Scientist: The target is a PilZ domain-containing protein from Microbacteriaceae.

Target sequence: MTTTRPDEIRPDKATPTEPLAYPVPFLFDRSAPPRYRLRNASLETLTGIRFSLLGAGSMPVQAPITLGPGETAEIRIHGNDLARSTVLVVRWHRDNGDEYLWRASF

Starting minibinder: SKEEEELEKERKELEKLLEELAKEIDPEAYKKVIDRVEEVIKKLVERAGGKVTDEVWKLMEAQDFVVAKKANPGLSDEEIRKLVKNGDYASRIR

The two are predicted to dock like this:
């Protein structure tokens, strides 16, 4: 009887139980441009949270941040027609060190 | 131009690789494809004058489809496309 355990050195196949993906932990509030808010709606602390833009908008460079459960970051993003021209790319780490990416639309 | 042709070739190749990954799970291939997708998207947007074009959206959605399908193996492709359209899943990249 053989089983694959997490402490063995071997490549894992992606499975339904492996955290290759999980539900986006953020709520993105677009109601008051140019001020946008990102709230950590999960029960865990998220670290190394950093933002970049893909497309036409502009945003100040920020150091990575940490958000505990329920905490909110405010981001100032300027641009014409962001919903059609721009994607906010959010990257962060979970407490096990894995890095995740979410492409948020406006 | 030659650079534009090479970028289009890579975009199409990545779409094909993502389609294959959606059918057959290979975590090591997925990690390498993700890095390439990020680089190609940056270049496509830069060459389009900062625009997120339909081709870029298609590539982003193809990547998101792979992730959502692996997380939800019991859902139909149509159901997975609805999840992708809604932006519901975060992708592990490292």
């Amino acid at each position: 009887m053989t089983t694959t355990r997490p402490d063995e050195i071997r490549p894992d196949k992606a499975t339904p139980t492996e955290p290759l993906a999980y539900p986006v932990p953020f709520l993105f509030d677009r109601s008051a441009p140019p001020r946008y808010r990102l709230r950590n709606a999960s029960l865990e602390t998220l670290t190394g949270i950093r933002f970049s833009l893909l497309g036409a908008g502009s945003m100040p460079v920020q150091a990575p941040i940490t958000l505990g459960p329920g905490e909110t970051a405010e981001i100032r993003i300027h641009g014409n027609d962001l919903a059609r021209s721009t994607v906010l790319v959010v990257r962060w780490h979970r407490d096990n060190g894995d890095e995740y990416l979410w492409r948020a639309s406006f | 131009s030659k650079e534009e042709e090479e970028l289009e070739k890579e975009r199409k190749e990545l779409e094909k690789l993502l389609e294959e990954l959606a059918k057959e799970i290979d975590p090591e291939a997925y990690k390498k494809v993700i890095d390439r997708v990020e680089e190609v998207i940056k270049k496509l947007v830069e060459r389009a004058g900062g625009k997120v074009t339909d081709e870029v959206w298609k590539l982003m959605e193809a990547q998101d489809f792979v992730v959502a399908k692996k997380a939800n193996p019991g859902l139909s492709d149509e159901e997975i496309r609805k999840l992708v359209k809604n932006g519901d899943y975060a992708s592990r990249i490292r």

Colleague: Every structure and effect here comes from comparing computed models, and none is measured.

Scientist: The first step is V37->A + D88->L in the binder. What happens?

Colleague: V37, in helix 2, grazes target R103, while D88, in a loop, forms a backbone hydrogen bond with target V24. The predicted effect is strongly negative, and the binder can no longer be placed reliably. Either substitution could be responsible, so the starting sequence remains the working design.

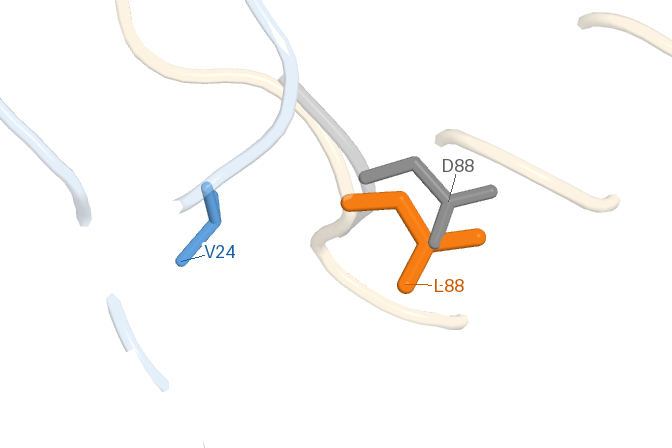
Binder D88->L beside target V24, with the old side chain gray, the new one orange and the target's residues blue. Each close-up shows one of several predicted models, with close polar atoms joined by dashes; the text follows the consensus of the predictions, so the two can differ.

Scientist: What about D88->E alone, at that same link to target V24?

Colleague: Predicted affinity is essentially unchanged, and D88 stays. Glutamate keeps both the charge and the hydrogen bond. Since that bond uses main-chain atoms, a little extra side-chain length probably makes no difference to it.

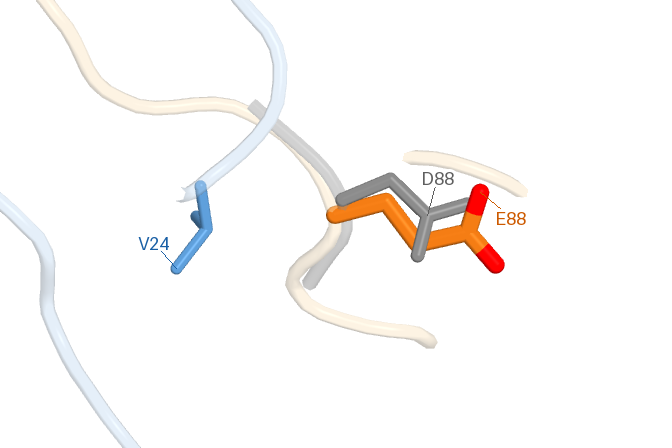
Binder D88->E next to target V24.

Scientist: What does Q63->E do in the binder's helix 3?

Colleague: Q63 hydrogen-bonds to target R103. With the substitution, predicted affinity increases, and E63 enters the working design. The hydrogen bond becomes a salt bridge, and offering arginine a negative charge on a similarly shaped side chain likely explains the gain. Nearby, binder D64 gives up its own salt bridge to R103, while binder M60 gains contact with target V87.

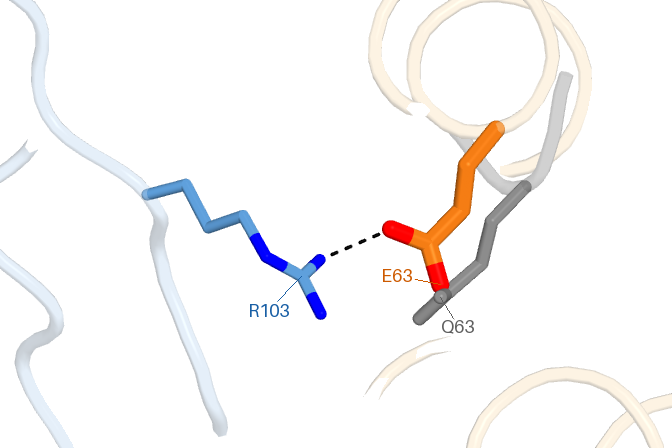
Binder Q63->E with target R103.

Scientist: And R92->L + I93->N, near the binder's C terminus?

Colleague: R92, in the strand, lies against target L20, D98 and Y100, with a backbone bond to L20 and a salt bridge to D98. I93 bonds to the backbone of target E99 and rests against E99, Y100 and L101. The modelled interface deteriorates sharply, leaving no dependable arrangement, and neither substitution is kept. Polar asparagine may suit that largely hydrophobic patch poorly, though the pair doesn't isolate it.

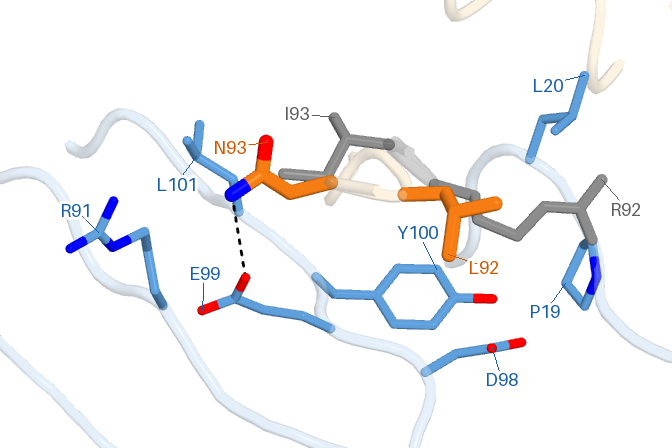
Binder R92->L + I93->N among target L20, D98, E99, Y100 and L101.

Scientist: How does K31->D + E38->W fare in helix 2?

Colleague: Binder K31 only brushes target L20, whereas E38 forms a salt bridge with target R91 and touches L101. Predicted affinity is far lower, and the pair is dropped. The binder's placement becomes uncertain. A bulky indole might crowd the target's strands, but the charge reversal at 31 could also contribute.

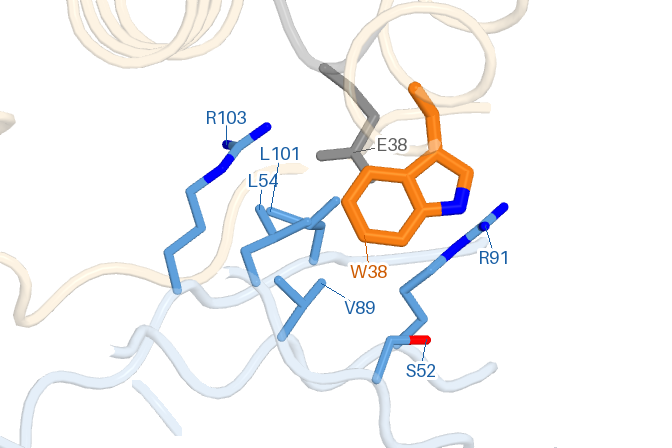
Binder E38->W facing target L54, V89, R91, L101 and R103.

Scientist: What comes of Y30->L + S91->T?

Colleague: Y30, in helix 2, leans on target L20, and S91, in the strand, pairs with the backbone of target L101. Predicted affinity decreases, so the working design stands. T91 preserves the backbone bond, but L30 hardly reaches L20. Losing the aromatic ring's packing is one plausible cost, and threonine's added methyl group is another.

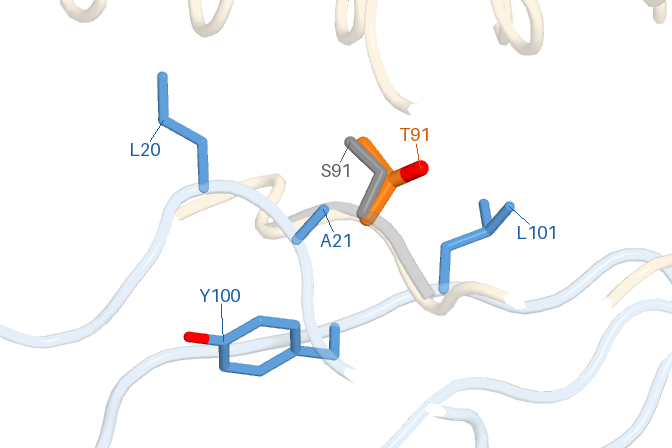
Binder S91->T near target L20, A21, Y100 and L101.

Scientist: Suppose the binder takes V45->H + G50->F?

Colleague: V45, in helix 2, lightly touches target G55, and G50, in the following loop, skims target G55 and A56. The effect on predicted binding is strongly negative, with no trustworthy complex, and both are discarded. Larger side chains may not fit against this target loop, or the binder's turn may need glycine's flexibility.

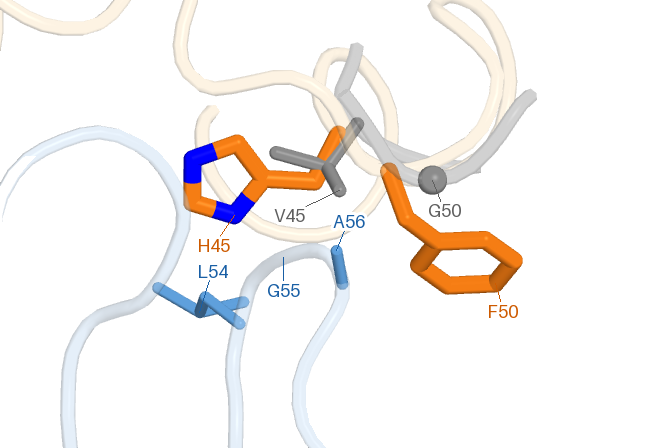
Binder V45->H + G50->F, overlaid on the earlier design's pose, by target L54, G55 and A56.

Scientist: Next is E63->F + R92->G. What do the predictions say?

Colleague: E63 holds the salt bridge to target R103. R92 has its salt bridge to target D98, its packing against L20, D98 and Y100, and its backbone bond to L20. The modelled interface improves, and both substitutions join the working design. F63 settles against target L54, and G92 keeps the backbone bond. Elsewhere, binder K31 pairs with target E99, and binder I34 meets target L101. The arginine side chain thus seems dispensable, although the gain can't be assigned to either substitution.

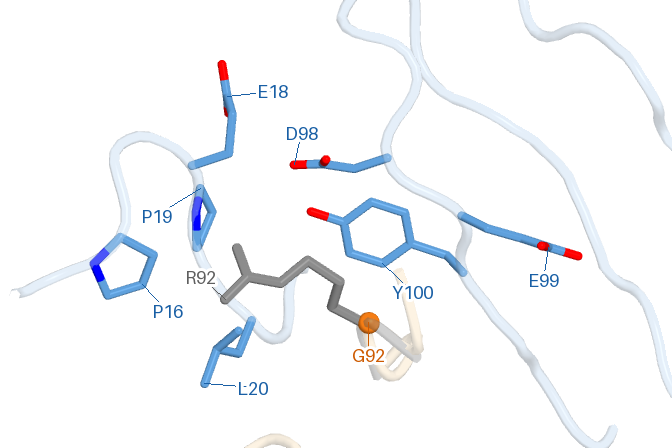
Binder R92->G with target E18, L20, D98 and Y100.

Scientist: What about D64->F + A71->L, both in helix 3?

Colleague: D64 sits against target R103, and A71 against target L20. Predicted affinity decreases steeply, so neither is carried forward. F64 spreads across target L54, V87, V89, L101 and R103, but L71 scarcely meets L20, and binder K31, I34 and K42 lose contacts. The ring may displace helix 2 from the target. A residue can gain neighbours while the whole interface suffers.

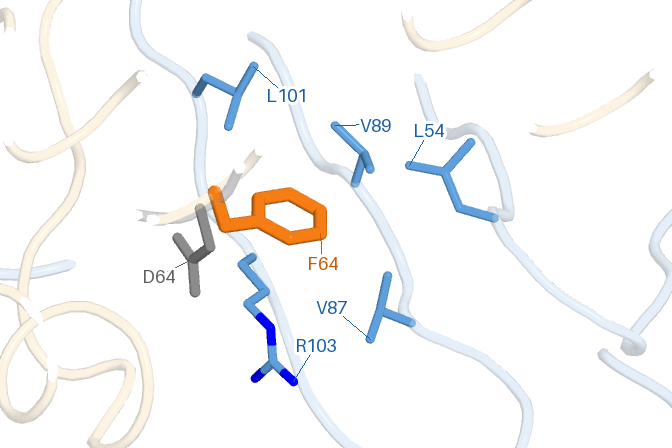
Binder D64->F amid target L54, V87, V89, L101 and R103.

Scientist: And V67->A, in the same helix?

Colleague: V67 has no consistent target contact in the working design. Predicted affinity is much lower with alanine, so valine stays. A67 just grazes target A21, and helix 2 exchanges some contacts for others. Those contacts don't explain so large a loss; valine may be supporting the binder's own fold.

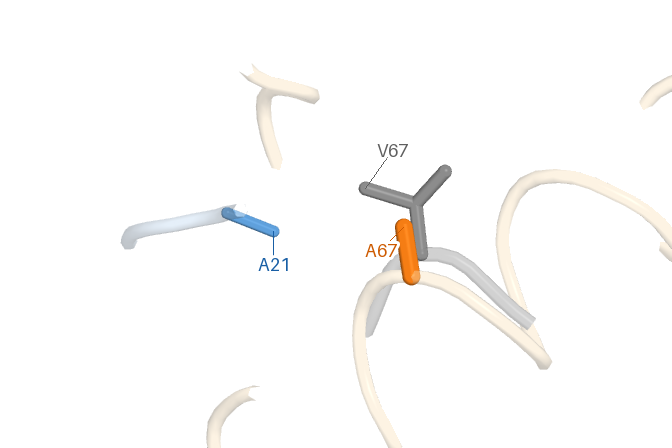
Binder V67->A near target A21, with the old binder overlaid on the new pose.

Scientist: What does E38->N do by itself?

Colleague: Binder E38 now rests against target L54. The modelled interface deteriorates severely, with no reliable placement, and E38 is retained. Asparagine is both shorter and uncharged, so the loss could reflect reach, charge or both, in a region near target R91 and R103.

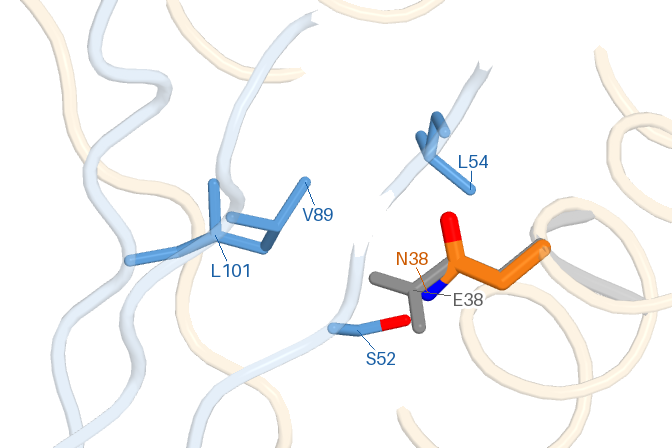
Binder E38->N, superimposed on the earlier design's pose, with target S52, L54, V89 and L101.

Scientist: How about A90->F in the binder's strand?

Colleague: A90 pairs with the backbone of target Y22 and nestles among Y22, V24, W92 and Y100. The predicted effect is strongly negative, and alanine stays. The binder shifts, leaving F90 in only glancing contact with target Y22, V24 and W102. The site is hydrophobic, but it apparently has room for a methyl group and not a ring.

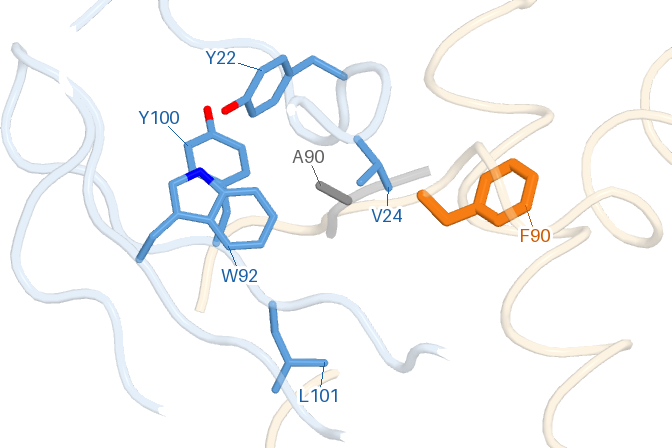
Binder A90->F among target Y22, V24, W92 and Y100.

Scientist: What follows from K31->N + K70->V?

Colleague: K31 forms the salt bridge with target E99, while K70, in helix 3, brushes target L20. Predicted affinity holds about level, and the working design is unchanged. N31 loses the bridge and only skims L20, whereas V70 lies against target L20 and A21, and binder E38 regains its bridge to target R91. The gains and losses may cancel.

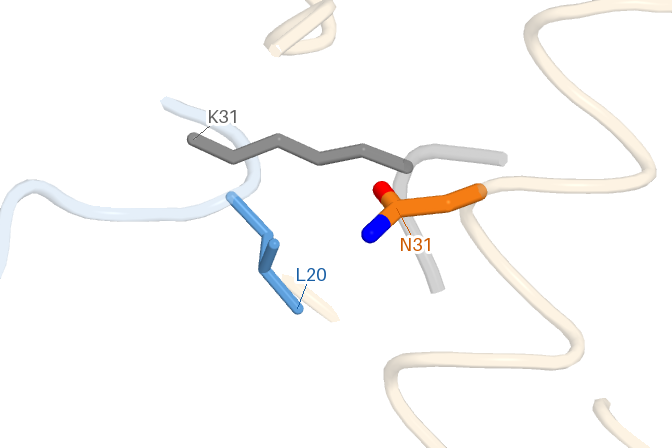
Binder K31->N by target L20, with the old binder superimposed on the new pose.

Scientist: And M60->Q in helix 3?

Colleague: M60 lies across target L54 and V87 and has a backbone hydrogen bond with target R103. Predicted affinity decreases greatly, so methionine remains. No clear bound arrangement emerges. Glutamine is similar in length, but its amide is probably costly to bury against leucine and valine side chains, which offer no hydrogen-bond partners.

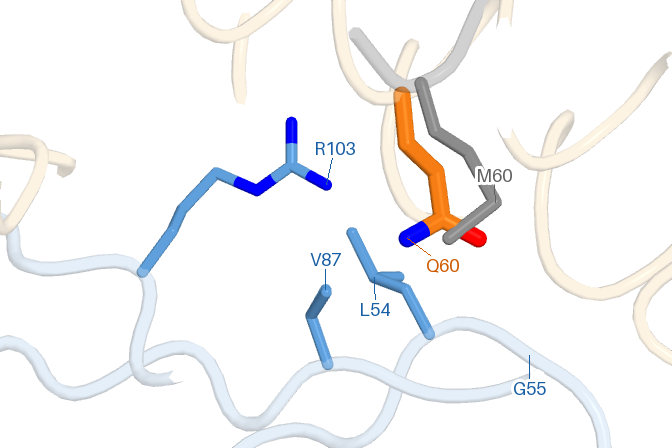
Binder M60->Q, laid over the earlier design's pose, with target L54, G55, V87 and R103.

Scientist: What happens with D35->P?

Colleague: D35, within helix 2, forms a salt bridge with target R91. The modelled interface deteriorates badly, and the substitution is set aside. The binder has no well-defined position on the target. Proline removes the charge and lacks the backbone amide hydrogen that a helix uses, so it may also distort the helix.

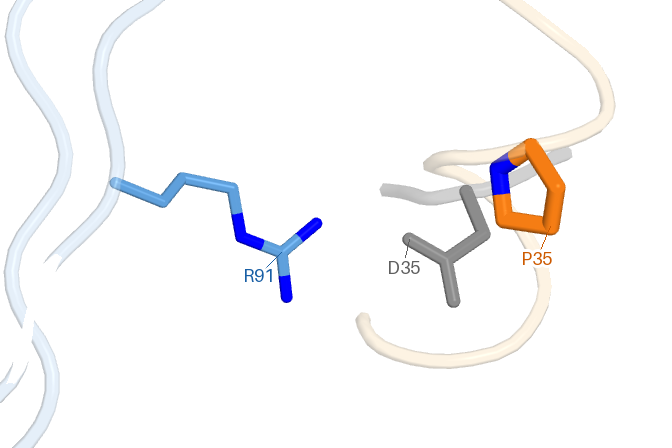
Binder D35->P, overlaid on the earlier design's pose, opposite target R91.

Scientist: How does E38->Q + K42->R turn out?

Colleague: Both helix 2 residues touch target L54, and K42 also hydrogen-bonds to target S52. Predicted affinity is far lower, without a dependable complex, and neither is adopted. Glutamine preserves glutamate's length, which hints that charge matters at 38, but the larger arginine at 42 could equally be responsible.

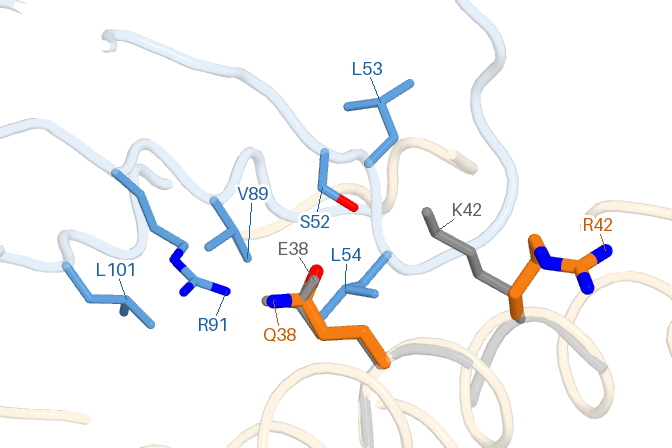
Binder E38->Q + K42->R, placed on the earlier design's pose, near target S52, L54, V89 and R91.

Scientist: Then what about E38->D + E61->R?

Colleague: E38 has that contact with target L54, and E61, in helix 3, is at the fringe of target R103. The predicted effect is strongly negative, so both glutamates stay. D38 forms a salt bridge with R103, R61 remains peripheral, and binder K31 and I34 lose their hold on target E99 and L101. The shorter acid may pull helix 2 out of position, or R61 may bring unwelcome positive charge near R103.

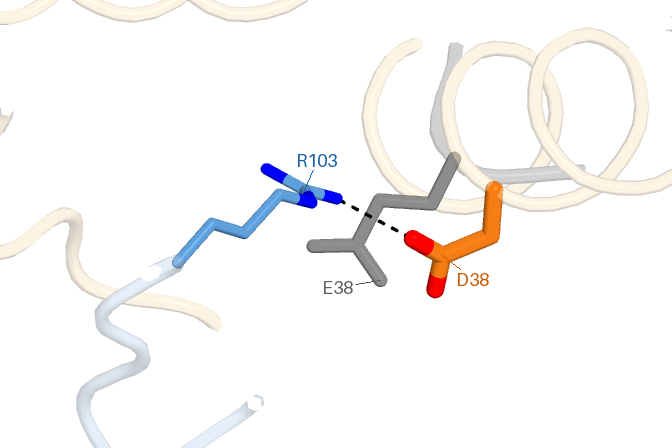
Binder E38->D and target R103, with the old binder laid over the new pose.

Scientist: What is the result of F63->Q + I93->P?

Colleague: F63 rests on target L54. I93 touches target E99 and L101 and bonds to the E99 backbone. Predicted affinity decreases sharply, and the working design stands. Q63 hydrogen-bonds to target R103, as at the start, while P93 loses the backbone bond and hardly meets E99. Proline plausibly interrupts the strand pairing, though the change at 63 may share the blame.

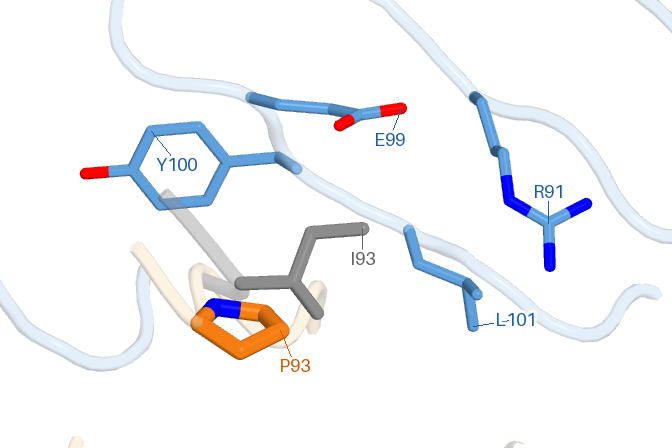
Binder I93->P beside target R91, E99, Y100 and L101.

Scientist: And F63->E + D88->G?

Colleague: F63 again starts against target L54, and D88 has its backbone bond with target V24. Predicted affinity is higher, and both enter the working design. E63 restores the salt bridge to target R103, and G88 keeps the backbone bond. Binder P27, Y30 and K31 gather around target L20, while the K31 bridge to target E99 and the I34 contact with target L101 disappear. Glycine may let the loop relax, but its share can't be separated from that of E63.

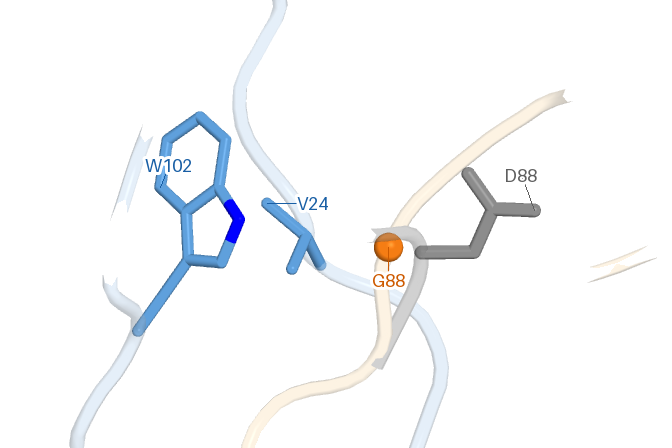
Binder D88->G near target V24 and W102.

Scientist: Which design comes out best overall?

Colleague: That one, which differs from the start by Q63->E + D88->G + R92->G. Its predicted affinity is far higher than the starting design's, and its interface is modelled with confidence.

Final sequence: SKEEEELEKERKELEKLLEELAKEIDPEAYKKVIDRVEEVIKKLVERAGGKVTDEVWKLMEAEDFVVAKKANPGLSDEEIRKLVKNGGYASGIR

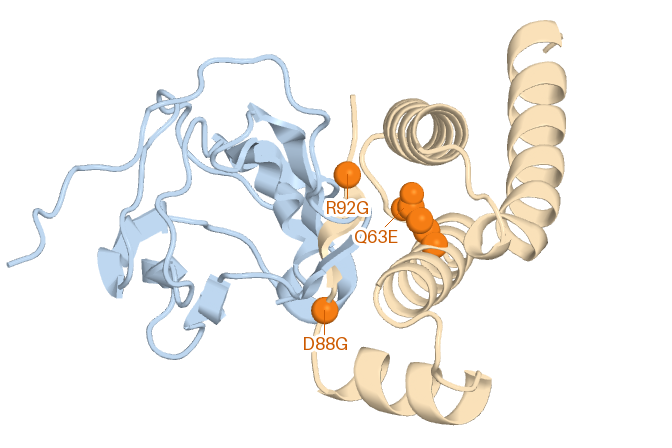
The whole final complex, with the target pale blue, the binder pale orange and the side chains that differ from the start as orange spheres.

Scientist: So what does this target want from a binder?

Colleague: The predictions favor a binder segment, positions 88 to 93, whose backbone pairs with target L20, Y22 and V24 on one side and E99 and L101 on the other. Glycine serves at 88 and 92, though neither appears as a lone substitution. Binder Y89 covers target Y22 and P23, small A90 fits among the target's aromatic rings, and hydrophobic I93 lies against target Y100 and L101.

On the helices, they favor glutamate at 63 opposite target R103, and nonpolar M60 beside W57 over target V87. Binder P27, Y30, K31, K70 and A71 enclose target L20 and A21. E38 is worth keeping, since every variant replacing it has far lower predicted affinity, although only asparagine is tested alone. So is V67, despite its scant contact.

They disfavor bulk at 90, a polar amide at 60 and proline at 35. With less certainty, because the substitutions come in pairs, they also disfavor asparagine or proline at 93 and large rings at 50 or 64.